# Substitutions in a nanobody designed against an immunity protein 30 domain

The target was an immunity protein 30 domain-containing protein from Bacteroidota, and the sequence used may represent one domain of it. The site was mostly helical, with an adjoining loop, and presented acidic, aromatic and aliphatic side chains.

Target sequence: MKNSLEIISSIKSFHPKDGNWLELDDLIDQLWTLDKPEVGINVLFNLFEKYNKSDGEGVFWSILHGLETLDYEEQLYQSLLYKPSFMGIIMLNRIENSGSELIADKSIADLKVHIKNNPEVDQELLAEL

Starting nanobody (VHH): QVQLQESGGGLVQPGGSLRLSCAASGFTFSKSDMYWVRQAPEKGLEWVSTIDPNGKYSYYKDSVKGRFTVSRDNAKNTLYLQMNSLKPEDAAQYYCAKYSGSFSSFLSGGASRGQGTQVTVSS

Predicted starting complex, target first:
Amino acid sequence: MKNSLEIISSIKSFHPKDGNWLELDDLIDQLWTLDKPEVGINVLFNLFEKYNKSDGEGVFWSILHGLETLDYEEQLYQSLLYKPSFMGIIMLNRIENSGSELIADKSIADLKVHIKNNPEVDQELLAEL
Amino acid sequence: QVQLQESGGGLVQPGGSLRLSCAASGFTFSKSDMYWVRQAPEKGLEWVSTIDPNGKYSYYKDSVKGRFTVSRDNAKNTLYLQMNSLKPEDAAQYYCAKYSGSFSSFLSGGASRGQGTQVTVSS
């Protein structure tokens, strides 16, 4: 059993060897068993940013579901300003589909304009908006 | 308790089609993300598709995009997977899955799955 620093470090350094994402799924499970799993919110969004066109062969859905039980919207907002990702955009759309016009008390529409104007965002990511 | 029961598998030729069904009970189906996963002897457990609770958004593993379609009927508590243009590499035991609603991981044991239905593709 790893402590929180070891788990966060392992997630930060994770790389899928030969397309194998299952080791990440085990790390995510360990993170979610911590007393204060919110310590992992930032490293999880950094993982979405690092693999910004991926869903982790489905493993990123475990991350999404866990994040949605925490107070995550400010970190999601900052993540999308910094480096838009496929999973981050999915999470934004899920907030909007719930009937909200706001993320962390800020306009979703304004954030989408910001993302669309980001020159590093390719057309695959734009299509998810 | 969560119960999922897959059906609709069978033997088809390459290029054939199958439609899988999953009957769900023991939870609020219309409020749950639903998944299809599969397991082949050489590849272990693989994610295939996700569909959101109202069926508005669906997502697919790259190798099945354009061939497979996930859908749901919330009035019947049923999840579907239409599989067209089947290939030998699609042969597997197919499971529908529900995320457990806890902090458990999706693919390792934190998801509820049925017994599965076998898809066999023979040349």
């Amino acid at each position: 059993m790893k402590n929180s620093l070891e788990i966060i470090s392992s997630i930060k350094s994770f790389h899928p060897k030969d397309g194998n994402w299952l080791e990440l799924d085990d790390l995510i499970d360990q993170l979610w068993t911590l007393d204060k799993p919110e310590v992992g919110i930032n490293v999880l969004f950094n993982l979405f940013e690092k693999y910004n066109k991926s869903d982790g062969e489905g493993v990123f859905w475990s991350i999404l579901h866990g994040l949605e039980t925490l107070d995550y919207e400010e970190q999601l907002y900052q993540s999308l300003l910094y480096k838009p990702s496929f999973m981050g955009i999915i999470m934004l759309n899920r907030i909007e589909n719930s009937g909200s016009e706001l993320i962390a008390d800020k306009s979703i529409a304004d954030l989408k304009v910001h993302i669309k104007n980001n020159p590093e965002v390719d057309q695959e990511l734009l299509a998810e908006l | 308790q969560v119960q999922l029961q897959e059906s609709g598998g069978g033997l088809v030729q390459p290029g054939g089609s199958l439609r899988l069904s999953c009957a769900a009970s023991g939870f609020t189906f219309s409020k749950s993300d639903m998944y299809w996963v599969r397991q082949a002897p050489e590849k272990g457990l693989e994610w295939v598709s996700t569909i959101d609770p109202n069926g508005k958004y669906s997502y697919y593993k790259d190798s099945v995009k354009g061939r497979f379609t996930v859908s749901r009927d919330n009035a019947k508590n049923t999840l579907y997977l239409q599989m067209n243009s089947l290939k030998p590499e699609d042969a597997a035991q197919y499971y529908c899955a529900k995320y457990s609603g806890s902090f458990s991981s999706f693919l390792s044991g934190g998801a509820s799955r049925g017994q599965g239905t076998q898809v066999t593709v023979s040349s």

Residues were numbered sequentially along each chain, without an antibody numbering scheme. All structures were computed, and the effect of each substitution was inferred from the predicted interface rather than measured. Each variant was made from, and compared with, the best design up to that point, termed the reference.

## CDR1 and CDR2 near target H65, R94 and N97

The CDR1 substitution D33->S lowered predicted affinity sharply. Binder D33 had rested against target H65 and formed a salt bridge with target R94, whereas the variant could not be placed reliably on the target. Serine is shorter and uncharged, so loss of the charge pair was a plausible cause.

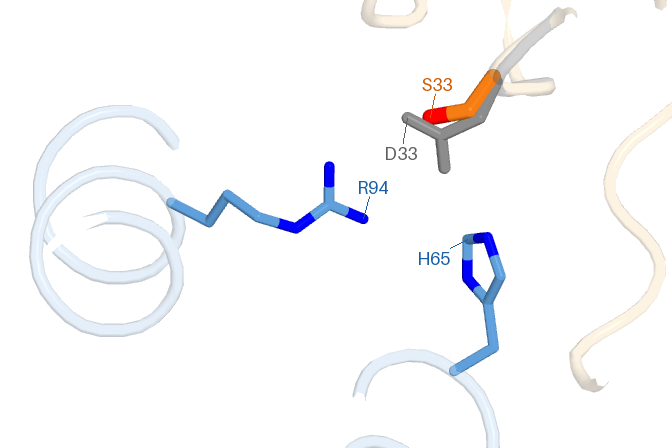
Binder D33->S laid onto the reference pose, with the old side chain in gray, the new one in orange and target H65 and R94 in blue. Here and below, any dashes link polar atoms that lie close in one sampled model; the text follows the consensus of the predictions, so the two can differ.

Combining D33->N with Y57->L in CDR2 was also expected to give a much weaker binder. No dependable pose emerged to show what became of D33's contacts or of Y57's packing against target N97. Asparagine keeps roughly the shape of aspartate without its charge, which again suggested a need for the carboxylate, although the leucine may have contributed.

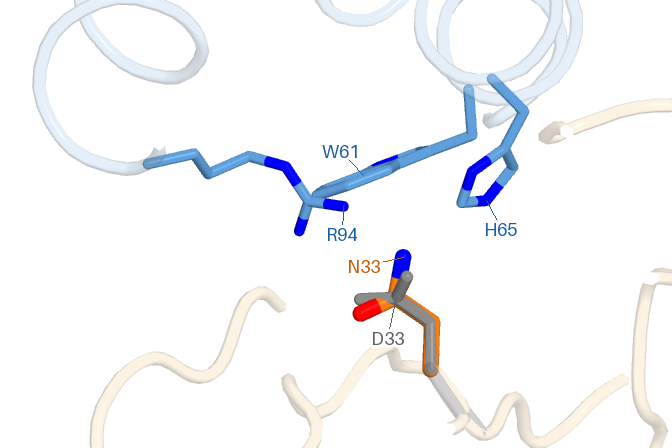
Binder D33->N superimposed on the reference pose, beside target W61, H65 and R94.

With Y35->F in CDR1, predicted affinity decreased. The tyrosine had contacted target W61 and hydrogen-bonded to target H65; phenylalanine lay against both but could not form the bond. An aromatic ring here apparently served better with its hydroxyl than without.

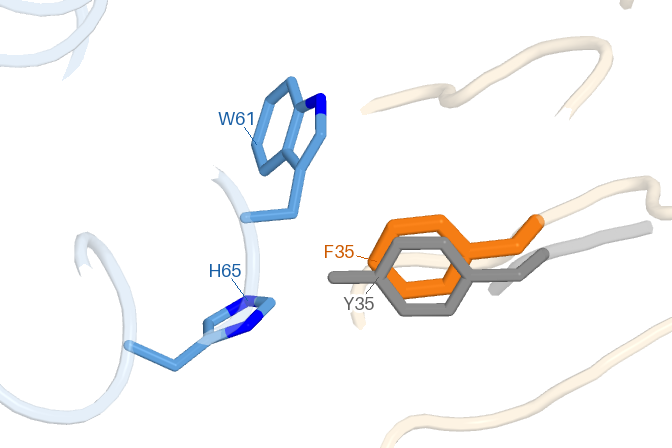
Binder Y35->F with target W61 and H65.

## CDR3 and the margins of the interface

In CDR3, F103->Y was expected to hurt considerably. Binder F103 had sat against target W32 and G66, and with tyrosine the binding mode became uncertain. The added hydroxyl may have been hard to accommodate on this largely nonpolar patch.

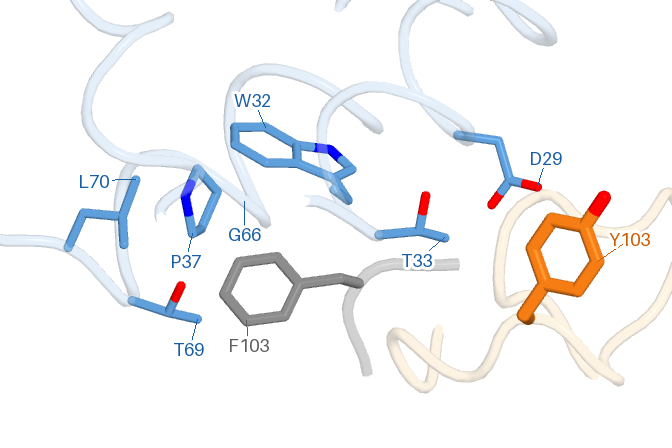
Binder F103->Y laid onto the reference pose, near target W32, G66, T69 and L70.

Predicted affinity was also much lower for S105->G in CDR3. The serine had only grazed target D25, so its contacts did not explain why the variant lacked a reliable pose. Glycine may have made the loop too flexible.

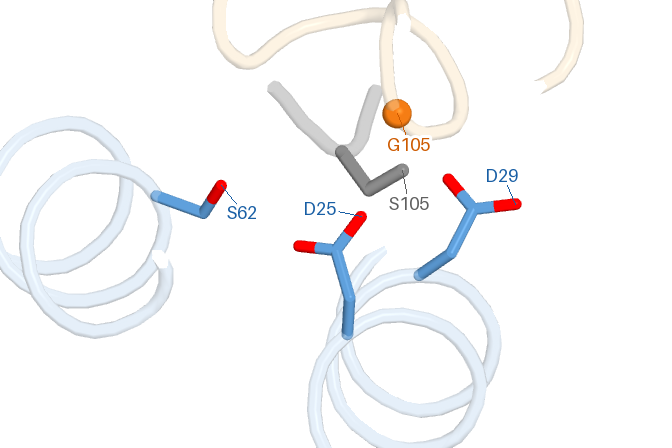
Binder S105->G overlaid on the reference pose, with target D25, D29 and S62.

Pairing S32->A in CDR1 with L107->G in CDR3 caused a large decrease in predicted affinity. Binder S32 had made no persistent contact, and L107 had only brushed target V59. The variant had no well-defined placement, perhaps because glycine loosened CDR3, but the effects of the two substitutions were not separated.

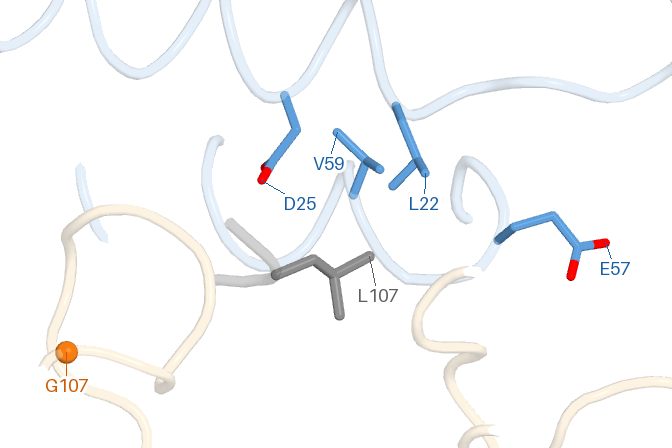
Binder L107->G laid onto the reference pose, near target L22, D25, E57 and V59.

Together, Y57->N in CDR2 and A111->G in CDR3 increased predicted affinity, and this variant became the reference. Packing by binder Y57 against target N97 gave way to a marginal contact, while position 111 had no steady contact before or after. The ring at 57 was thus dispensable here, though the contacts did not account for the gain.

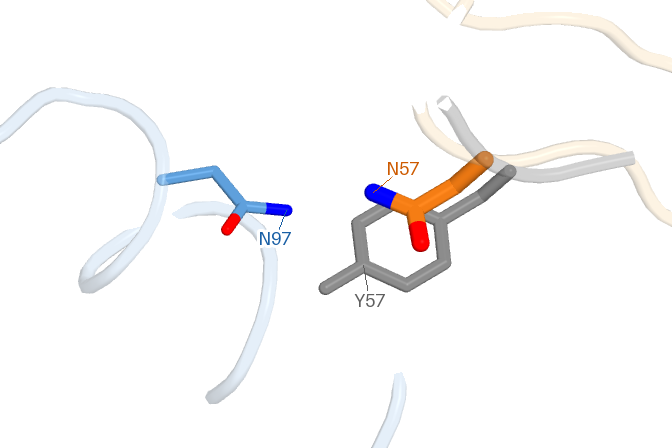
Binder Y57->N beside target N97.

The CDR3 variant F103->T was expected to be a weaker binder. In the new reference, F103 no longer touched the target consistently, and neither did threonine. A hydrogen bond gained between binder S108 and target D25 did not compensate. The phenyl ring may have supported the loop's shape, but direct contacts offered no explanation.

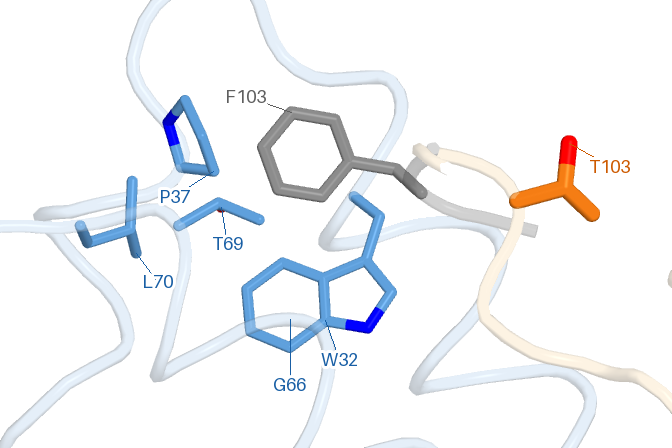
Binder F103->T with target W32, P37, G66, T69 and L70.

## The helical face around target W61 and H65

Introducing Y99->R and S108->G into CDR3 lowered predicted affinity greatly. Binder Y99 had packed against target H65, S108 had lacked a steady partner, and the variant's position on the target was unresolved. Either the lost ring or a more flexible loop could have been responsible.

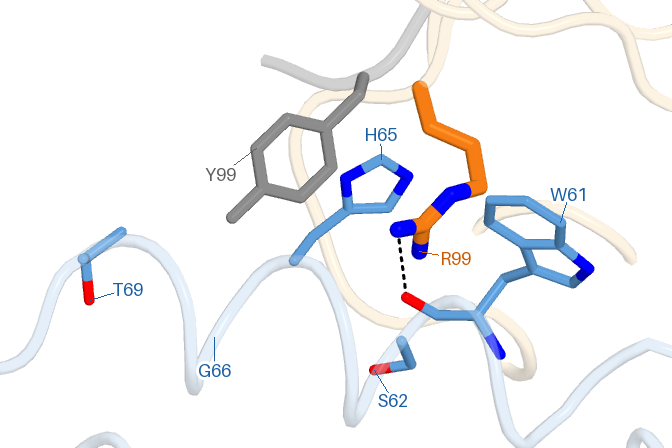
Binder Y99->R from the paired variant, with target W61, S62, H65, G66 and T69.

On its own, Y99->R was likewise expected to hurt severely, so the glycine was not needed for a large loss. Arginine did not maintain the contact with target H65 and found no lasting alternative. A flat aromatic ring probably suited the histidine better than a flexible, positively charged chain.

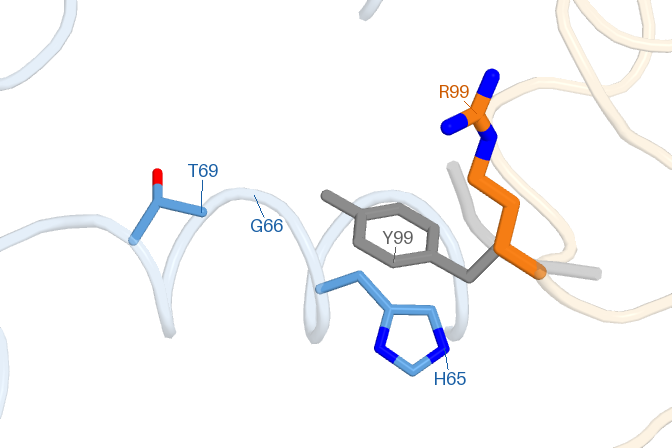
Binder Y99->R alone, with target H65, G66 and T69.

For T50->F in CDR2, predicted affinity was far lower. The threonine had lain against target W61, and no convincing complex was obtained with phenylalanine. The space beside the tryptophan may have fitted a compact, branched side chain too closely to admit a ring.

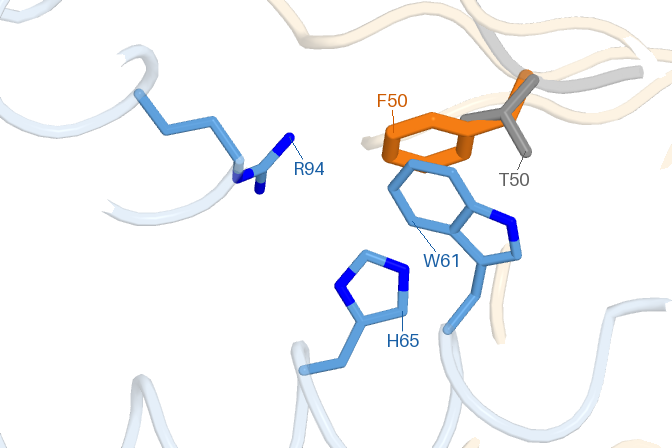
Binder T50->F near target W61, H65 and R94.

The CDR3 substitution G101->Y was expected to help and was carried forward. Glycine had made no steady contact, whereas tyrosine packed against target W32, H65, G66 and T69 and formed a backbone hydrogen bond with W32. Binder S104 also gained contact with target D29. The large aromatic side chain appeared to cover a helical surface that glycine could not reach.

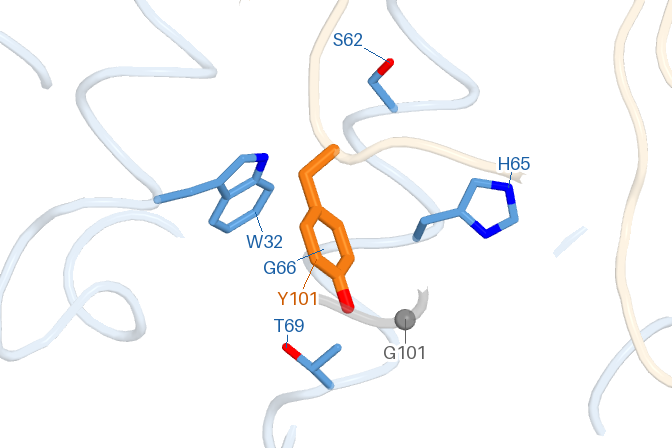
Binder G101->Y with the earlier binder laid onto the new pose, among target W32, S62, H65, G66 and T69.

## CDR2 and the CDR3 segment near target D25 and D29

A variant with T50->A in CDR2 and S104->R in CDR3 had much lower predicted affinity. Binder S104 had made hydrogen bonds to target D25, including through the backbone, and rested against target D29; the variant could not be positioned with confidence. Despite its complementary charge, arginine may have been too long for this close fit. Alanine could also have reduced packing against target W61.

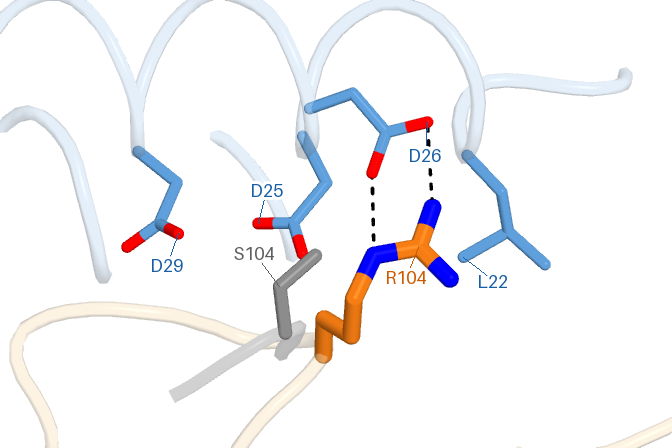
Binder S104->R with target L22, D25, D26 and D29.

Predicted affinity increased with S58->A in CDR2 and S100->F in CDR3, and both entered the reference. Binder position 58 remained without a steady partner, and F100, like the serine before it, only skimmed target S62 and H65. The contacts did not explain the gain or assign it to either substitution.

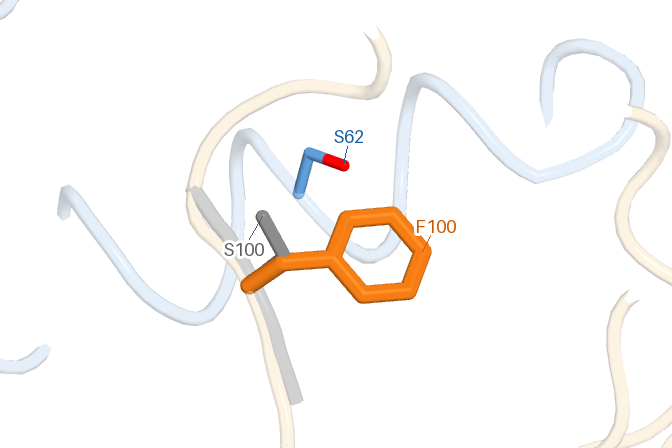
Binder S100->F beside target S62.

The adjacent CDR3 substitutions S102->Y and F103->Q were expected to produce a far weaker binder. Binder S102 had contacted and hydrogen-bonded to target D29; tyrosine instead lay against target D25 and made a backbone hydrogen bond there. By this stage, binder F103 packed against target L22, D25, G58 and V59, with a backbone hydrogen bond to D25, whereas glutamine scarcely reached D25. Binder Y99 also lost target H65, and binder Y101 lost its bond to target W32 and its contact with G66, suggesting that the loop had shifted as a whole.

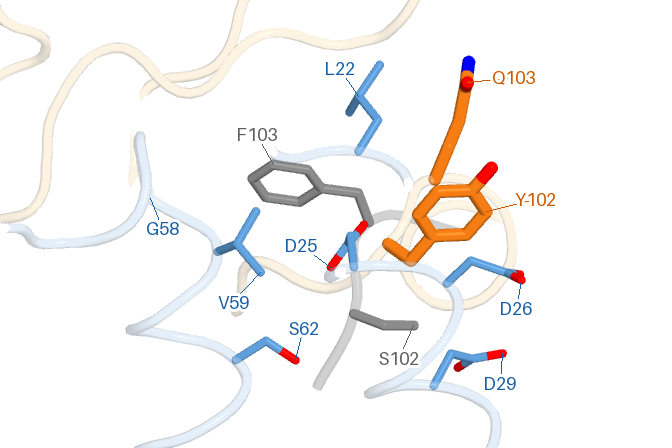
Binder S102->Y and F103->Q near target L22, D25, D29, G58 and V59.

## Positions facing target W61 and the acidic patch

In CDR1, S32->A together with Y35->L gave higher predicted affinity, and the variant became the reference. Binder position 32 still made no steady contact. Leucine gave up the tyrosine's packing against target W61 and its hydrogen bond to target H65, touching H65 only lightly, while binder D33 gained a hydrogen bond to that histidine. This replacement bond might explain the contrast with Y35->F, although the backgrounds differed and leucine was not tested alone.

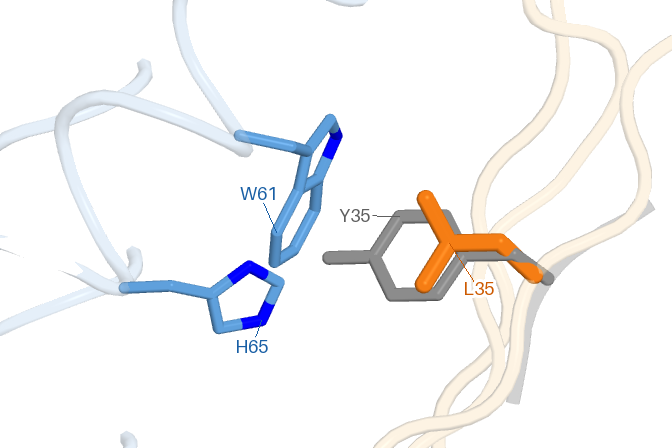
Binder Y35->L with target W61 and H65.

The CDR1 reversion L35->Y, combined with F103->N in CDR3, decreased predicted affinity markedly. Binder L35 had only grazed target H65, whereas F103 had lain against target D25, G58 and V59, with a backbone hydrogen bond to D25. No trustworthy pose remained. Because earlier references had accommodated Y35, loss of the phenyl ring seemed the likelier main cause.

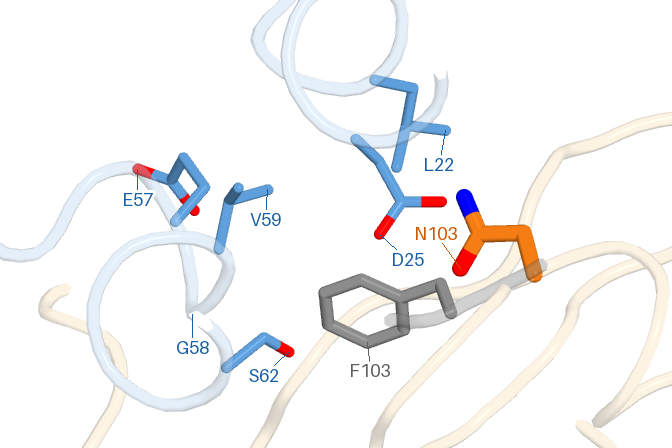
Binder F103->N overlaid on the reference pose, near target L22, D25, G58 and V59.

Making Y59->R in CDR2 alongside S102->N in CDR3 was expected to hurt greatly. Binder Y59 had packed against target W61 and I90, and S102 had hydrogen-bonded to target D29; the variant's placement was uncertain. A charge on the hydrophobic patch, a longer side chain beside D29, or both could have disrupted the fit.

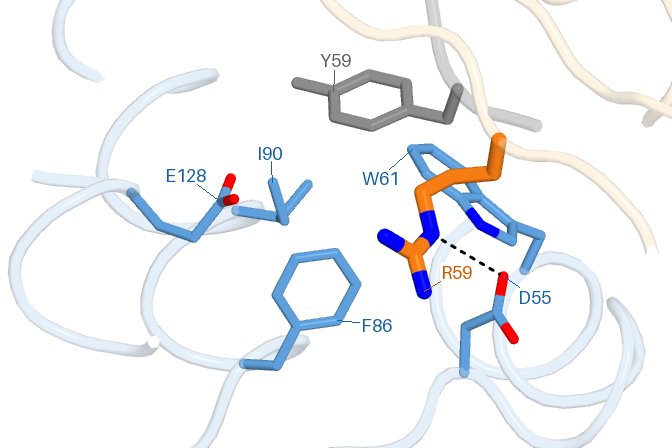
Binder Y59->R with target D55, W61, F86, I90 and E128.

## The complete interface

The best design was the reference established by S32->A and Y35->L, which also carried Y57->N, S58->A, S100->F, G101->Y and A111->G. Its predicted affinity was far higher than that of the starting nanobody, and its interface was modelled with confidence.

Final sequence: QVQLQESGGGLVQPGGSLRLSCAASGFTFSKADMLWVRQAPEKGLEWVSTIDPNGKNAYYKDSVKGRFTVSRDNAKNTLYLQMNSLKPEDAAQYYCAKYFYSFSSFLSGGGSRGQGTQVTVSS

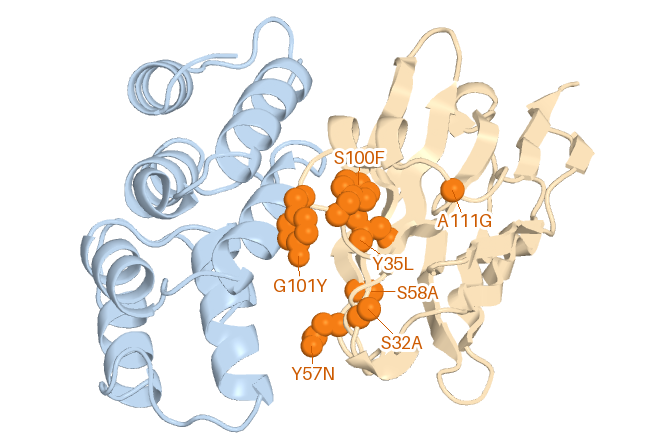
The final complex, with the target in pale blue, the binder in pale orange and side chains that differ from the start as orange spheres.

The predictions favored an acidic residue at binder position 33, paired with target R94 and H65, and aromatic residues at 99 and 101 against H65. Binder Y101, which extended to target W32, G66 and T69, was the only gain traced to a single substitution. Around target W61, the favored design kept a compact T50 and an aromatic Y59. Binder framework residues W47, against W61 and the adjoining loop, and K61, salt-bridged to target E57, were never varied.

At the acidic patch formed by target D25, D26 and D29, the predictions favored small hydrogen-bonding serines at binder positions 102 and 104, flanking a hydrophobic F103. The evidence for these serines, and for Y59, came only from paired substitutions. Binder changes predicted to be worth avoiding were neutralizing D33, placing a bulky ring at 50, making 103 more polar and introducing arginine at 99 or glycine at 105, along with, less certainly, arginine at 59 or 104 and glycine at 107.